# Substitutions in a nanobody against a YCII-related domain

The target is a YCII-related domain-containing protein from Actinomycetes.

Target sequence: MEPALQETFLMERYWPGAGRADVATAEEHLCRAAGELSRDGIPIRIVSSTWVPADEVVLTLFEAGEEDDVLEVSRRGGYPFDRMQRVEVVTEASRRWRGYDEHVRYQAR

Starting nanobody (both chains are numbered sequentially): QVQLVESGGALVQPGGSLRLSCAASGFTLRDYGMRWYRQAPGKEREWVAGMSYRGAQLSYEDSVKGRFTISRDDARNTVYLQMNSLKPEDTAVYYCNVYIGRSYWGQGTQVTVSS

All structures and binding effects described here are computed, not measured.

## G33S + S52N

G33S + S52N probably leaves the nanobody binding far less tightly than the starting design. Originally, G33 in CDR1 makes a backbone hydrogen bond with target D82, and S52 in CDR2 rests against target P80 and F81. The mutant has no reliable pose. Both substitutions add bulk near the target, so crowding is plausible at either.

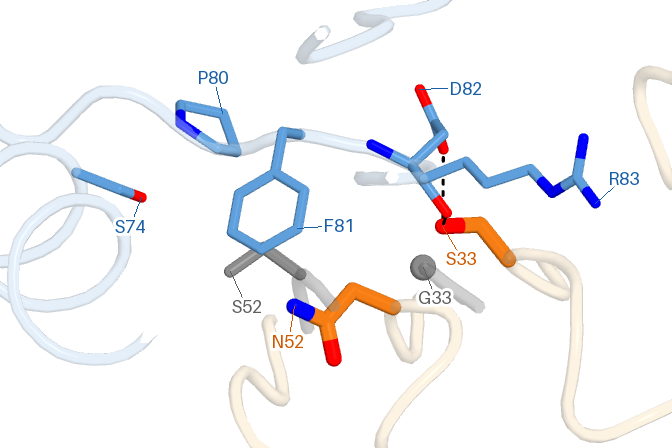
G33S + S52N near target P80, F81 and D82, with old side chains gray, new ones orange and target residues blue. Here and below, any dashes link polar atoms that lie close in one sampled model; the text follows the consensus of the predictions, so the two can differ.

## S52G + Y53V

For S52G + Y53V, the prediction is an improved binder. G52 only grazes target P80 and F81. V53 gives up the tyrosine's contacts with target E67 and L71, but keeps the backbone hydrogen bond to F81 and the packing against F81, R83 and M84. Binder R54 now lies on L71 and forms a salt bridge with E67, so the smaller side chains may let CDR2 settle differently. This becomes the best design so far.

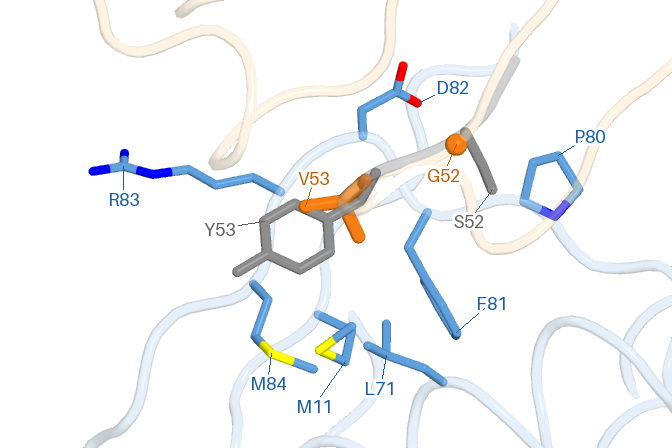
S52G + Y53V beside target L71 and P80 through M84.

## R54Q + S103K

With R54Q + S103K, predicted binding weakens. Q54 stays on target L71, but the salt bridge to E67 becomes a hydrogen bond. In CDR3, where S103 only brushed target Y14, lysine packs against it and pairs with target E56. The lost charge pair may matter more than the new one, though the two effects cannot be separated.

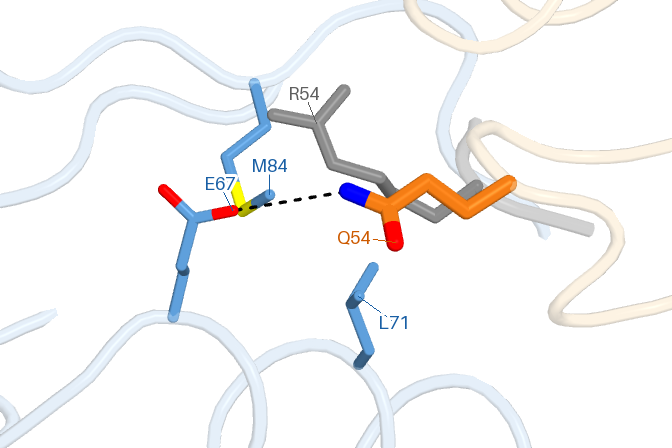
R54Q with target E67, L71 and M84.

## Q57L + Y99M

Between Q57L + Y99M and the best design so far, the prediction favors neither. In CDR2, L57 keeps the glutamine's contacts with target G78 and P80 and adds Y79. In CDR3, M99 still meets target Y14 but loses the tyrosine's contact with target V57. A gain and a loss may cancel, and neither substitution is kept.

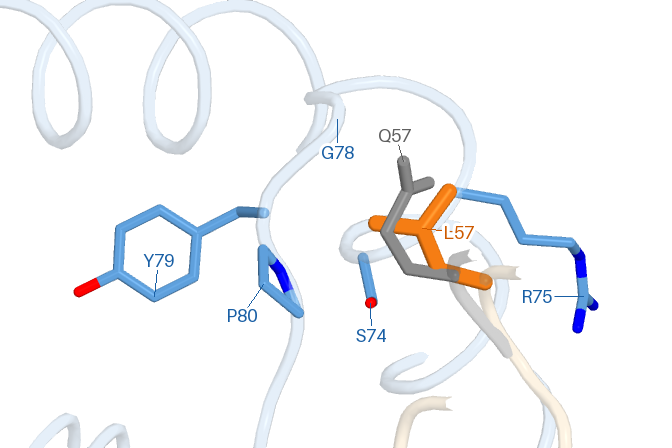
Q57L beside target G78, Y79 and P80.

## V53M + R54L

The computed effect of V53M + R54L on binding is strongly detrimental, and no dependable pose emerges. Leucine cannot replace the salt bridge from R54 to target E67, and methionine may fit poorly where valine sat against target F81, R83 and M84. Size alone is an unlikely explanation, since position 53 originally accommodated tyrosine.

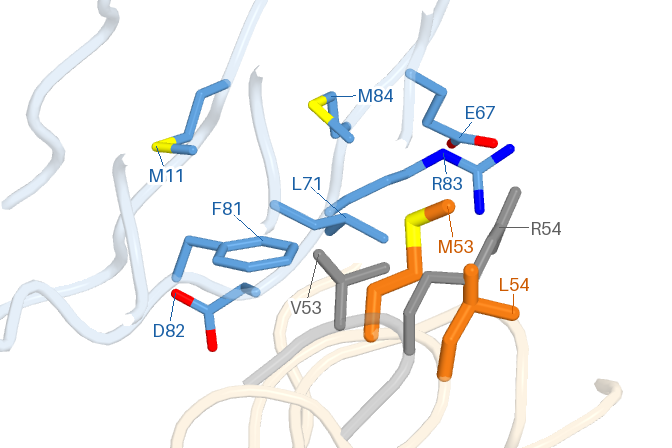
V53M + R54L near target E67, L71, F81 and M84.

## R35E + Y99R

R35E + Y99R is expected to loosen binding greatly, and the model cannot place the mutant with confidence. R35 in CDR1 packed on target Y14, hydrogen bonded to its backbone and formed a salt bridge with D82. Glutamate would face that aspartate with a like charge, while R99 would bring a charge to the spot where tyrosine covered target Y14 and V57.

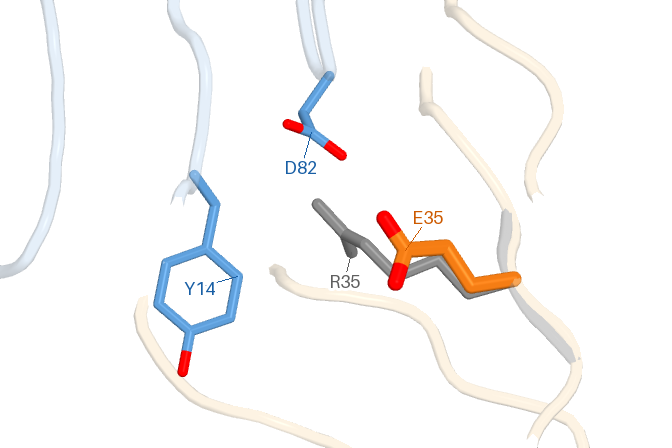
R35E laid onto the earlier design's pose, with target Y14 and D82.

## Y32K + R54Q

The computed verdict on Y32K + R54Q is a badly impaired binder, with no trustworthy pose. Y32 in CDR1 lay against target R83, where a lysine could be repelled, and Q54 again gives up the charge pair with target E67. The earlier R54Q mutant retained a pose, which casts suspicion on K32, although the accompanying substitutions differ.

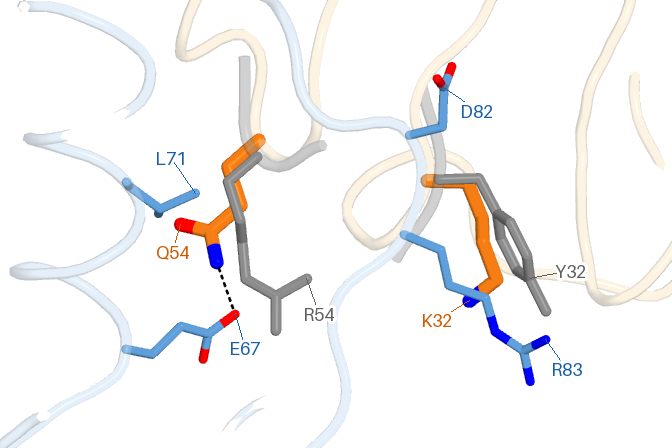
Y32K + R54Q near target E67, L71, D82 and R83.

## G52L + R54G

With G52L + R54G, modelled binding falls sharply and the pose becomes uncertain. Leucine may need more room than glycine had beside target P80 and F81. G54, meanwhile, has no side chain to reach target E67 or cover L71.

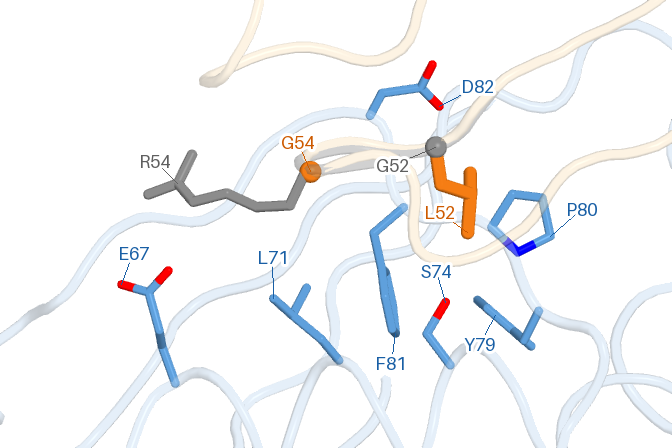
G52L + R54G laid onto the earlier design's pose, with target E67, L71, P80 and F81.

## R35N + Q57F

R35N + Q57F and the best design so far are predicted to bind about equally well. N35 holds target D82 by a hydrogen bond instead of a salt bridge and lets go of Y14, while F57 meets target G78 and P80 as glutamine did. Binder N97 and S103 now pack on Y14 and binder Y37 reaches target P16, though V53 loses target R83. These shifts may compensate, so R35 appears replaceable here. The pair is not carried forward.

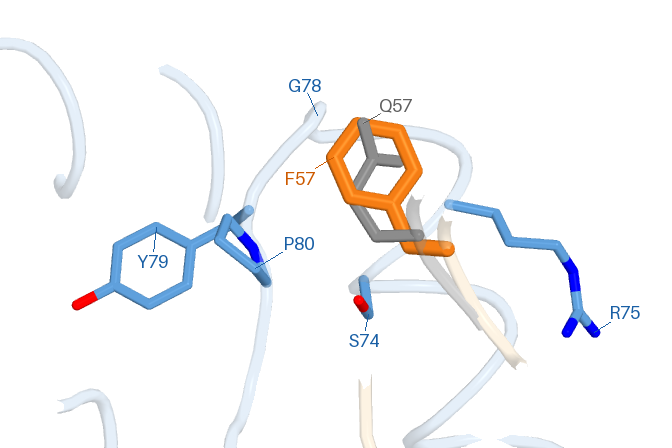
Q57F beside target G78, Y79 and P80.

## G52V + Y99R

The predicted effect of G52V + Y99R is a large loss of binding, without a credible pose. Valine adds a branched side chain next to target P80 and F81, and arginine again replaces the ring lying on target Y14 and V57. Both R99 mutants fare badly, but each has another plausible culprit.

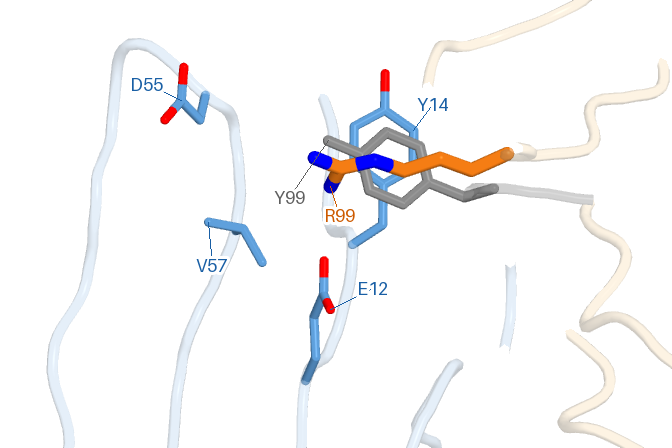
Y99R near target E12, Y14, D55 and V57.

## Y99F + S103V

Y99F + S103V probably leaves the nanobody binding more tightly. F99 preserves the packing on target Y14 and V57, so the hydroxyl seems dispensable. V103 sits against Y14, which serine scarcely reached. Together they plausibly give that ring a better nonpolar cover, and this mutant becomes the best design so far.

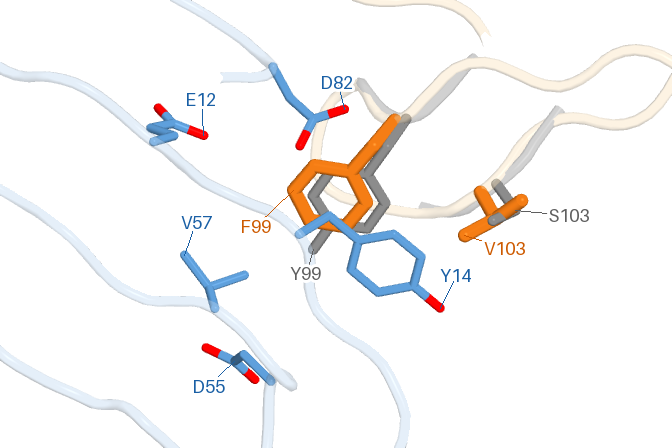
Y99F + S103V around target Y14 and V57.

## Y32F + V103Q

Y32F + V103Q comes out as an equivalent binder in the prediction. F32 lies against target R83 as tyrosine did, and Q103 keeps the packing on target Y14 while adding a hydrogen bond. Binder R30 also gains a salt bridge to target E67, and binder D31 a backbone hydrogen bond to target M84. The contacts do not explain why these additions bring no gain, and neither substitution is kept.

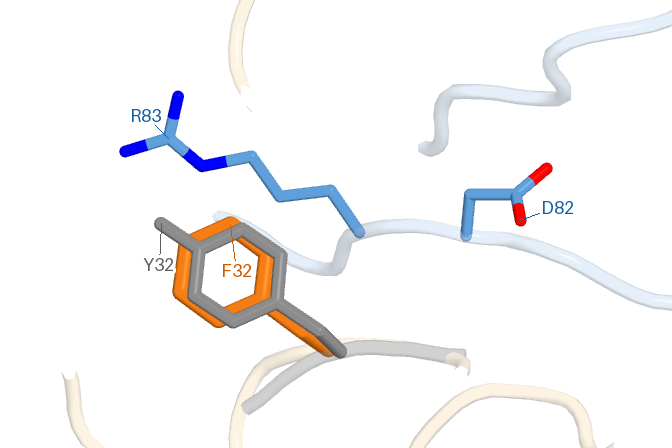
Y32F beside target D82 and R83.

## G52S + Q57I

With G52S + Q57I, predicted binding improves. The restored S52 packs on target P80, whereas glycine only skimmed F81. I57 extends the glutamine's contacts with target G78 and P80 to R75 and Y79, suggesting that a branched hydrocarbon fits this loop well. Binder R30 and D31 again engage target E67 and M84, but they also did so in the previous mutant without net benefit. This is now the best design so far.

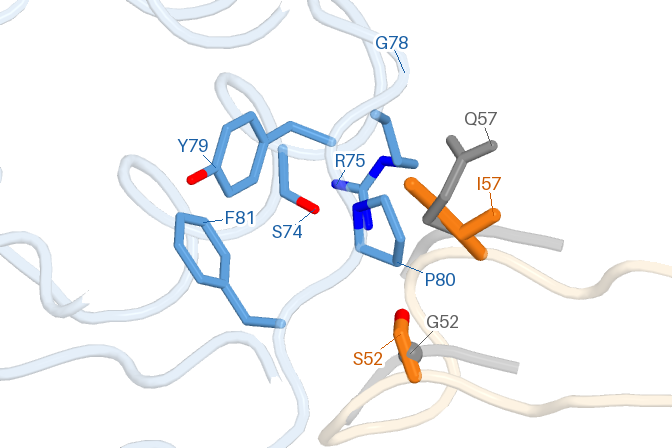
G52S + Q57I beside target R75 and G78 through F81.

## S52M + F99W

Set against S52M + F99W, the best design so far is by far the better predicted binder. Yet M52 adds target F81 to the serine's P80 contact, and W99 keeps target Y14 and V57 while hydrogen bonding to E12. Binder I57 does lose target Y79. The contacts hardly explain so large a drop, though the bulkier side chains may strain the fit.

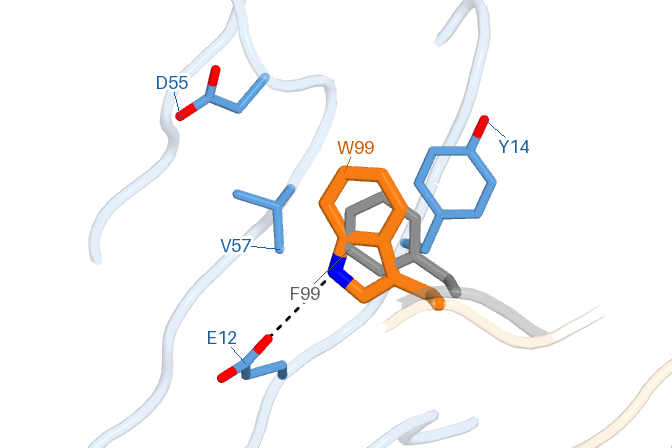
F99W with target E12, Y14 and V57.

## Y32L + S52V

The modelled effect of Y32L + S52V is severely detrimental, leaving no reliable pose. In the best design so far, Y32 both packs against and hydrogen bonds to target R83, and leucine offers neither a flat ring nor a hydroxyl. Valine may also crowd target P80, where serine fitted.

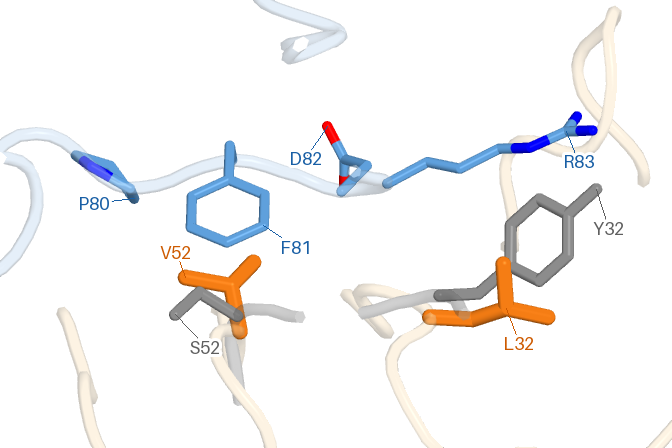
Y32L + S52V beside target P80 through R83.

## R35Y + A56K

R35Y + A56K probably weakens binding greatly, and its placement is unresolved. Tyrosine removes the salt bridge to target D82 and may be too bulky to hydrogen bond there as asparagine did. In CDR2, A56 rested on target L71, and lysine would put a long, charged side chain there, near target R75.

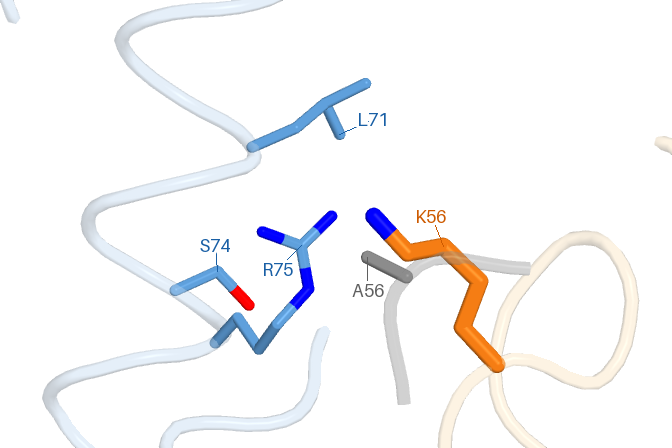
A56K near target L71, S74 and R75.

## Y32L + G33I

For Y32L + G33I, the prediction is a much poorer binder with no settled pose. L32 again removes the ring from target R83. Isoleucine adds bulk where the backbone of G33 meets target D82, and could push the two chains apart.

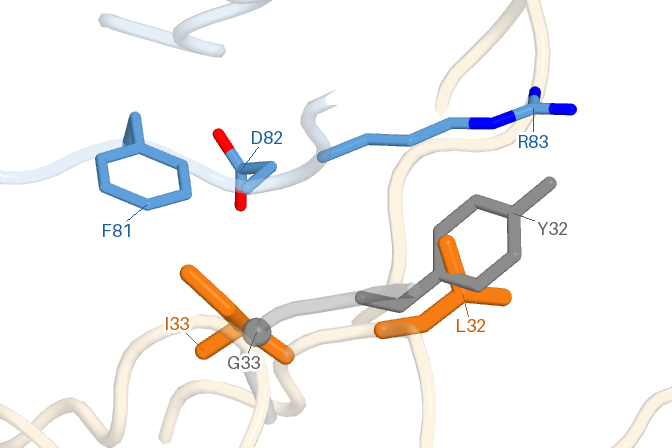
Y32L + G33I beside target F81, D82 and R83.

## What the predictions favor

The best design overall carries Y53V + Q57I + Y99F + S103V, with position 52 back at serine. It is predicted to bind far better than the starting nanobody, with a confidently modelled interface.

Final sequence: QVQLVESGGALVQPGGSLRLSCAASGFTLRDYGMRWYRQAPGKEREWVAGMSVRGAILSYEDSVKGRFTISRDDARNTVYLQMNSLKPEDTAVYYCNVFIGRVYWGQGTQVTVSS

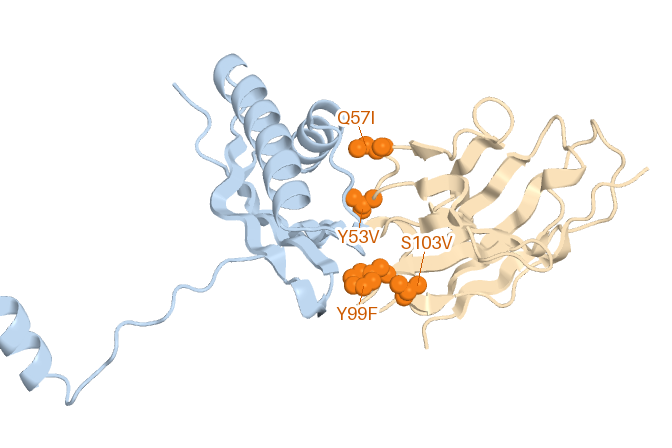
The final complex, with the target pale blue, the binder pale orange and side chains that differ from the start as orange spheres.

The predictions favor a binder that makes backbone hydrogen bonds to target F81, D82 and M84, here from V53, G33 and D31. Around these, they favor glycine at binder position 33, glycine or serine at 52, compact valine at 53, and an aromatic ring at 32 against target R83.

Nonpolar packing is favored on either side: binder A56 on target L71, I57 on target R75 and G78 through P80, and F99 and V103 on target Y14, with F99 also reaching target V57. Binder R54 and R30 pair with target E67, and R35 with D82, although one mutant tolerates asparagine at 35.

The predictions argue against larger side chains at binder positions 33 and 52, losing the ring at 32 or the arginine at 54, glutamate or tyrosine at 35, lysine at 56, and arginine or tryptophan at 99. Because every mutant changes two positions, these preferences are inferred from pairs, not isolated effects.